# Redesigning a minibinder against YbbO

The target is YbbO from an unclassified Methylococcaceae bacterium, possibly just one domain of it.

Target sequence: MSLSKTILITGCSSGIGYITAIELKKRGHNVIATARKPEDVSRLTQEGFTSIQLDLADGQSIQQAVNHAIELTGLIMALLANRALLKI

Starting minibinder: SAEETAIYIAALIQEKQGLPPGTPPVVKIKKSAKGKTPKEVAKKIIKIVEESPEPMQIIVIDDEEEEEN

Predicted structure:
């Protein structure tokens, strides 16, 4: 097994971000799952992820989430950015 | 855009972790290219993550509806 990595994933509530988070966790990596809605964060936590609320439209939310992720893991090796539709 | 936001977040992480400044390598993955399933796209992403020699790797999933504005 290669060295474990720490991956921050934005937009983990559904779609490819969610699927990728599951597979990375299965392979022994540290996955920090993020979602904008608190209920999605709670659901991800109940599923066994380290979960952080992250609102990509809010610079303070971004800074707080990054600080929290580094405190929990010490080092982030990869960022997976997954954007759902921001406009309708 | 998702790429611009990812670069901003990566810069914050690099600064707070004491990593060298600069834009990390960016890999763009198209969600719907060739009609691949989401699981197949995820496997490609995982390969890139596991094979990266860099301290930081940005992977952007292009999940926007680009055809309609």
């Amino acid at each position: 097994m290669s060295l474990s990595k720490t991956i921050l994933i934005t937009g983990c509530s559904s779609g490819i971000g969610y699927i990728t988070a599951i597979e990375l966790k299965k392979r022994g990596h540290n996955v920090i799952a993020t979602a904008r809605k608190p209920e999605d964060v709670s659901r991800l936590t109940q599923e066994g992820f380290t979960s952080i609320q992250l609102d990509l439209a809010d610079g303070q939310s971004i800074q707080q989430a990054v600080n929290h992720a580094i405190e929990l893991t010490g080092l982030i090796m990869a960022l997976l950015a997954n954007r759902a539709l921001l406009k309708i | 855009s998702a790429e611009e936001t990812a670069i901003y977040i990566a810069a914050l992480i690099q600064e707070k972790q004491g990593l060298p400044p600069g834009t990390p390598p960016v890999v763009k993955i198209k969600k719907s290219a060739k009609g691949k399933t989401p699981k197949e796209v995820a496997k490609k992403i995982i390969k890139i993550v596991e094979e990266s020699p860099e301290p930081m790797q940005i992977i952007v999933i292009d999940d926007e509806e680009e055809e309609e504005n």

All structures and binding changes here are computed predictions, with nothing measured at the bench.

## Step 1: Q17M

Q17, in the binder's first helix, rests against target I70, L75 and I76 and hydrogen-bonds to the I76 backbone. Predicted binding after Q17M is worse than that of the starting design, which remains the current lead.

Methionine reaches target A78 instead, and the binder shifts, loosening the hold of its I9, I13 and I45. Glutamine's shape and polar tip may help seat this helix.

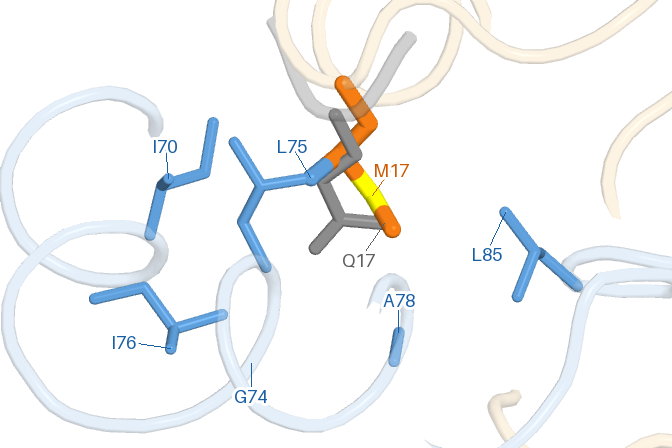
Q17M near target I70, L75, I76 and A78, with the old side chain gray, the new one orange and target residues blue. These views use one predicted model apiece and draw its polar contacts as dashes; the text goes by what most predictions agree on, which may be fewer bonds.

## Step 2: Q17W and M56R

Q17W replaces the same glutamine, while M56R changes a binder loop residue that only grazes target I76, M77 and A78. This variant is expected to bind more weakly than the current lead, and is dropped.

W17 keeps only target I70, R56 meets L75, and the binder moves again. Either a bulky ring at 17 or a charge beside hydrophobic residues could be responsible.

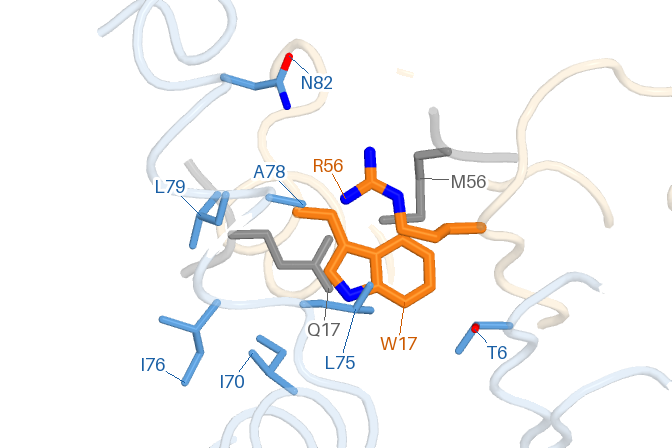
Q17W and M56R with target I70, L75, I76 and A78.

## Step 3: I13M, V60L and D63Q

Binder I13, in the first helix, contacts target V66 and I76. V60, in the second strand, brushes target A81, and loop residue D63 skims N82 and R83. Relative to the current lead, this variant is predicted to bind about the same, so the lead stays.

M13 trades target V66 for L79, and Q63 finds no lasting partner. L60 meets target I16 and L80 and pairs its backbone with A81 and R83, while binder Q57 loses its backbone bonds. The rearrangements seem to cancel out.

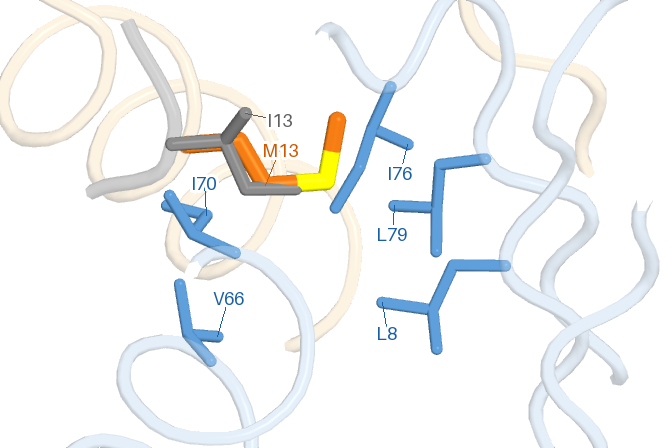
I13M among target V66, I76 and L79.

## Step 4: Q17E, I46L and E50K

Alongside Q17, two residues in the binder's second helix change. I46 touches target E23, L24 and R27, while E50 forms a salt bridge with R27 and a hydrogen bond to H29. Together, these substitutions have no predicted effect on binding and are not kept.

E17 retains target I70 and L75 without the hydrogen bond, L46 moves toward H29, and K50 disengages. Neither the bond at 17 nor the salt bridge appears essential here. Glutamate may be tolerated because it is shaped like glutamine.

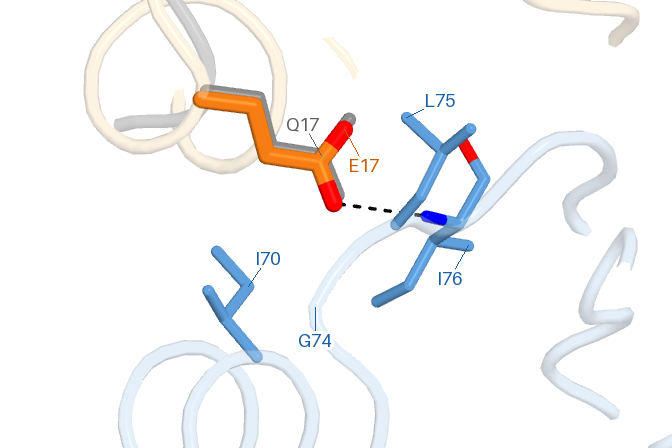
Q17E beside target I70, L75 and I76.

## Step 5: L12Q, V49I and E50D

Binder L12, in the first helix, lies against target Q63 and V66. V49, in the second, touches target I7, and E50 holds R27 and H29. Computed binding after these substitutions is on par with the current lead, which stands.

Q12 keeps target V66, I49 adds L24 and a backbone bond to K5, and D50 preserves both polar interactions. The new residues largely do the old jobs, which may explain the tie.

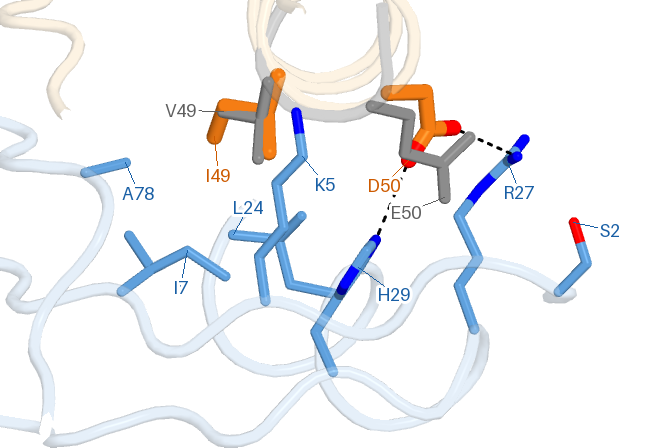
V49I and E50D with target K5, I7, L24, R27 and H29.

## Step 6: I46V

Binder I46 sits against E23, L24 and R27 on a target helix. The I46V variant is predicted to bind more strongly than the current lead, and takes its place.

Valine keeps target E23 and L24, and binder V49 now reaches L24 too. Removing a single carbon may let the helices settle closer while preserving a branched, hydrophobic side chain.

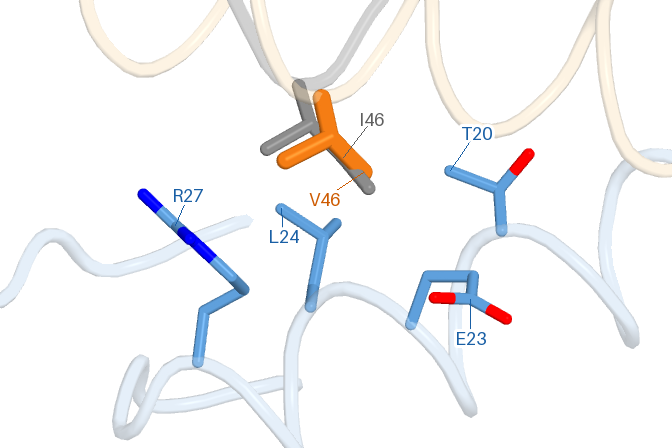
I46V facing target E23, L24 and R27.

## Step 7: V49I

Binder V49 now touches target I7 and L24. Relative to the current lead, V49I is expected to bind about the same, so valine stays.

Isoleucine keeps both partners and adds target A78. As in step 5, there seems to be room for the extra carbon but little reward for it.

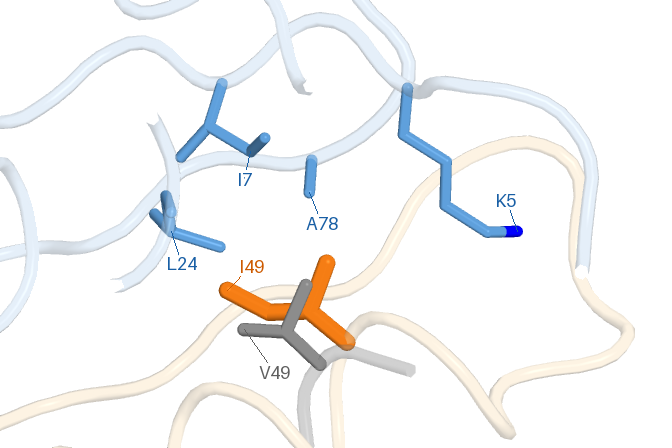
V49I among target I7, L24 and A78.

## Step 8: P38G and K39L

Early in the binder's second helix, P38 leans on target I16 and I19, and K39 only just reaches I19 and E23. Introducing P38G and K39L impairs predicted binding, and the pair is discarded.

G38 hardly meets either isoleucine, while L39 lies against target E23. Glycine gives up both proline's nonpolar surface and its rigidity, a plausible cause, though this step cannot separate the substitutions.

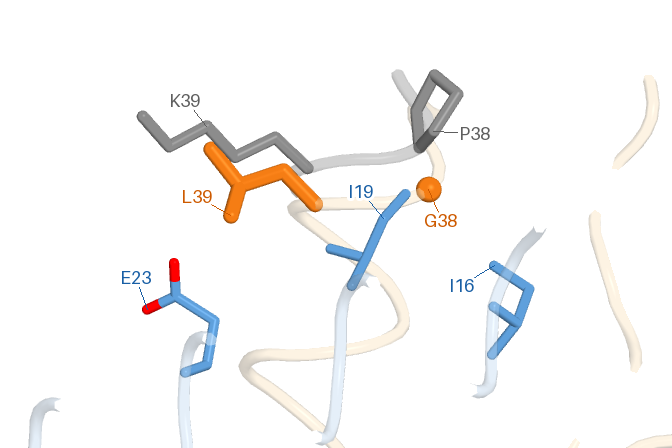
P38G and K39L near target I16, I19 and E23.

## Step 9: A42E

A42, in the binder's second helix, faces target I19 and T20. Modelled binding after A42E is worse than that of the current lead, so alanine remains.

Glutamate keeps those contacts but also runs into target E23. Repulsion between the neighboring negative charges is the likely cost.

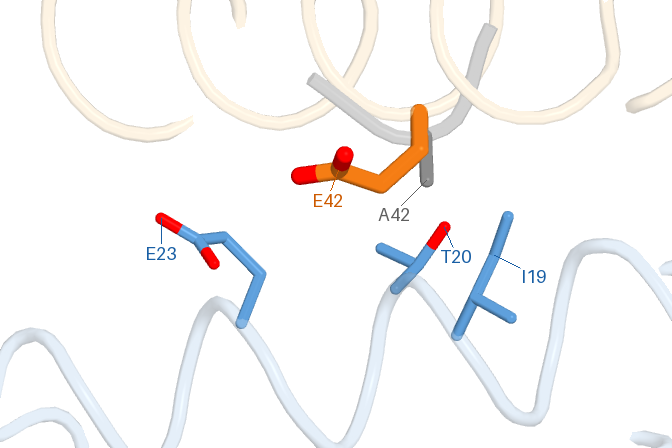
A42E beside target I19, T20 and E23.

## Step 10: A2L and M56F

In the current lead, neither A2, at the start of the binder's first helix, nor loop residue M56 holds onto the target. The A2L and M56F variant is expected to bind more strongly, and becomes the new lead.

L2 reaches target A81, N82 and R83, while F56 spreads across I76, M77, A78 and L79. Both probably bury surface that was going unused, though their separate contributions are unknown.

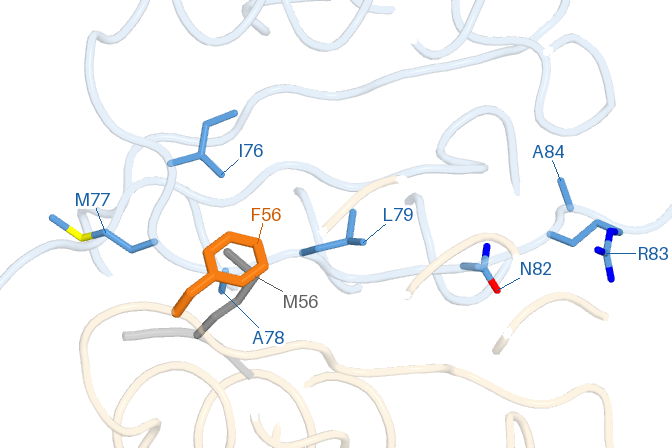
M56F along target I76, M77, A78 and L79.

## Step 11: L2E, Y8R and F56Q

This step replaces the newly placed L2 and F56, plus Y8 in the binder's first helix, which touches target I62 and hydrogen-bonds to Q63. Relative to the current lead, the variant is predicted to bind far worse, and it goes no further.

E2 strays to target L86, R8 loses its partners, and Q56 merely brushes M77. Swapping hydrophobic and aromatic side chains for charged or polar ones likely uncovers several patches at once.

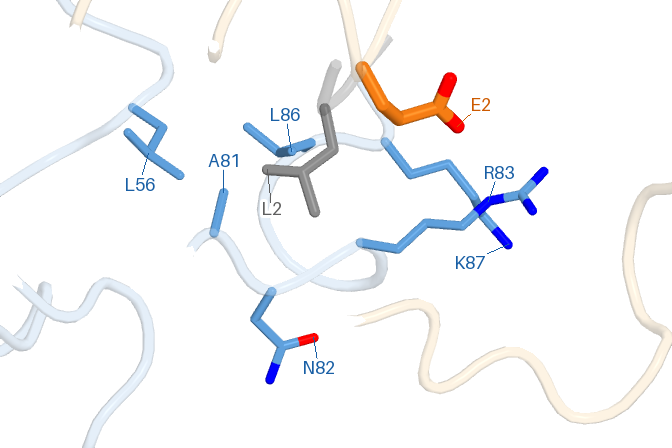
L2E with target A81, N82, R83 and L86.

## Step 12: K39L

Binder K39 now contacts target E23 but also lies near the positively charged K26. On its own, K39L has no predicted effect on binding, and lysine stays.

Leucine still touches target E23, perhaps giving up an attraction and a repulsion together. This points toward P38G as the trouble in step 8, although the lead has since changed.

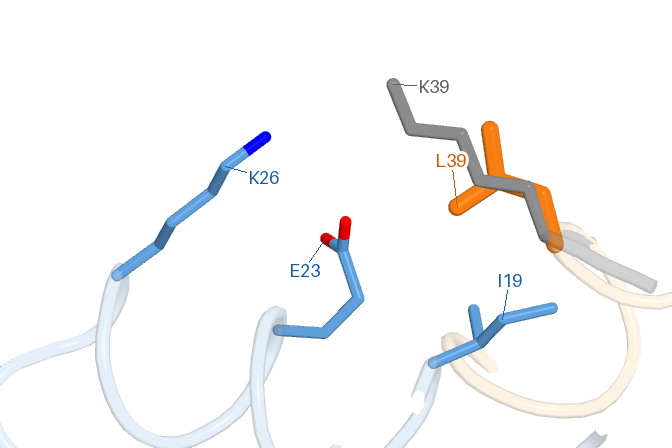
K39L near target E23 and K26.

## Step 13: I58L

I58, in the binder's second strand, makes only glancing contact with target L79. Expected binding after I58L is on par with the current lead, which is retained.

Leucine meets target L79 more fully, but exchanging these similar hydrophobic side chains apparently matters little.

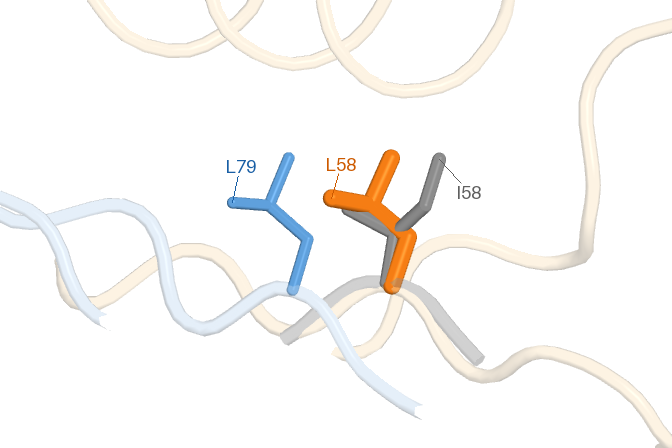
I58L next to target L79.

## Step 14: S52D

Binder loop residue S52 hydrogen-bonds to target K5 through both backbone and side chain. The S52D variant is expected to bind as well as the current lead, and is not adopted.

Aspartate keeps only the backbone bond and forms no salt bridge with the lysine. Serine's hydroxyl therefore looks dispensable.

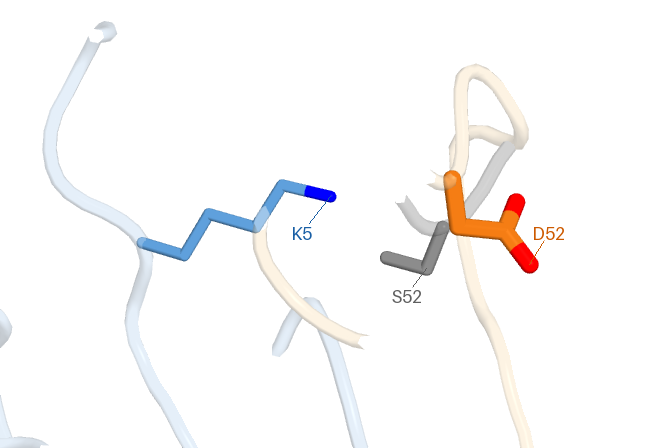
S52D beside target K5.

## Step 15: Y8H, A42R and Q57M

Binder Y8 contacts target I62 and Q63, A42 faces I19 and T20, and Q57, in the second strand, pairs its backbone with M77 and L79. Relative to the current lead, this variant is predicted to bind better, and all three substitutions carry forward.

H8 keeps target I62, and M57 preserves the strand pairing. R42 hydrogen-bonds to the target's I19 backbone and lies along I19, T20 and E23. A positive charge near E23 fits the lesson of A42E, but arginine is not tested alone and cannot take sole credit.

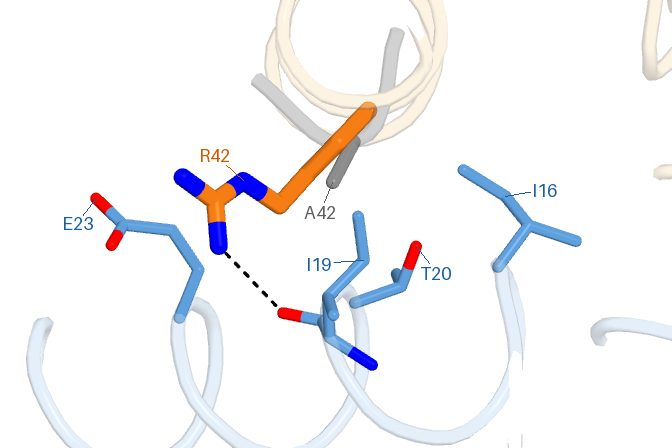
A42R with target I19, T20 and E23.

## Step 16: P38Y, V41I and S52Q

Binder P38 now only skims target I16 and I19. Nearby V41 touches I16, and S52 bonds to K5 through its backbone. Introducing these substitutions weakens predicted binding, so the lead is unchanged.

Y38 meets target G15 and I16, I41 keeps I16, and Q52 adds a bond to the M77 backbone. However, binder I45 loses target I16, and V49 loses K5 and L80. The added bulk, or the missing proline, may unseat the second helix.

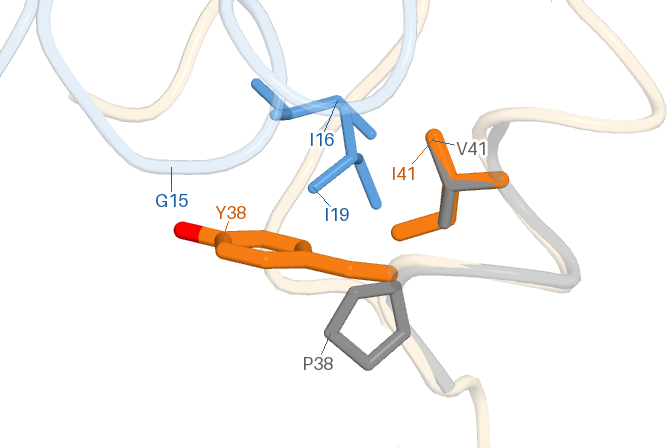
P38Y and V41I near target G15, I16 and I19.

## Step 17: I9F and K16H

In the binder's first helix, I9 nestles against target I62 and L79, while K16 touches I70 and hydrogen-bonds to N67. Predicted binding after I9F and K16H is far worse than that of the current lead, and both are rejected.

F9 leaves target L79 and meets L8, L54, I62 and V66, while H16 loses the N67 bond. The binder shifts, and its L2, Q17 and I45 shed contacts. An oversized ring may displace the helix, though the lost hydrogen bond could also matter.

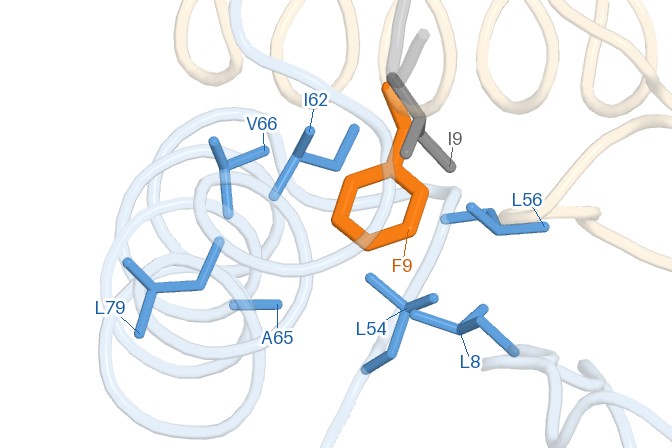
I9F among target L8, L54, I62, V66 and L79.

## The resulting design

The best design overall comes from step 15 and carries A2L, Y8H, A42R, I46V, M56F and Q57M. It is predicted to bind far better than the start, with a confidently modelled interface.

Final sequence: SLEETAIHIAALIQEKQGLPPGTPPVVKIKKSAKGKTPKEVRKKIVKIVEESPEPFMIIVIDDEEEEEN

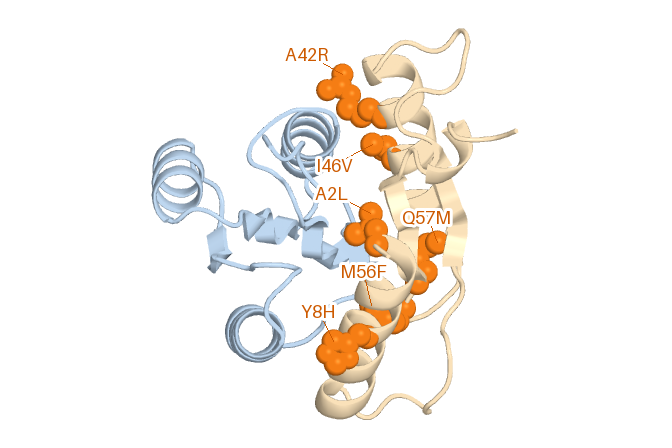
The whole final complex, with the target pale blue, the binder pale orange and side chains that differ from the start as orange spheres.

## What YbbO wants from a binder

The predictions favor two helices and a strand covering a largely hydrophobic surface. The strand pairs binder 57, 59 and 61 with the backbone of target M77, L79 and A81. Leucine at binder 2 and phenylalanine at 56, favored as a pair, extend the coverage across target I76 through R83.

In the binder's first helix, the models favor aliphatic side chains at 9 and 13 against target I62, V66, I76 and L79. Histidine or tyrosine at 8 covers target I62, lysine at 16 reaches N67, and a glutamine-shaped residue at 17 fits beside I70 and L75.

The binder's second helix does best with compact hydrophobic residues at 41, 45, 46 and 49, facing target I7, I16, L24 and L80, with valine preferred to isoleucine at 46. Arginine at 42 appears to suit target E23. Binder positions 39, 50, 52 and 58 look more forgiving.

The predictions argue most directly against glutamate at binder 42 and methionine at 17. Combined substitutions also suggest avoiding large rings at 9 and 17, loss of proline at 38, and charged or polar replacements for L2 and F56.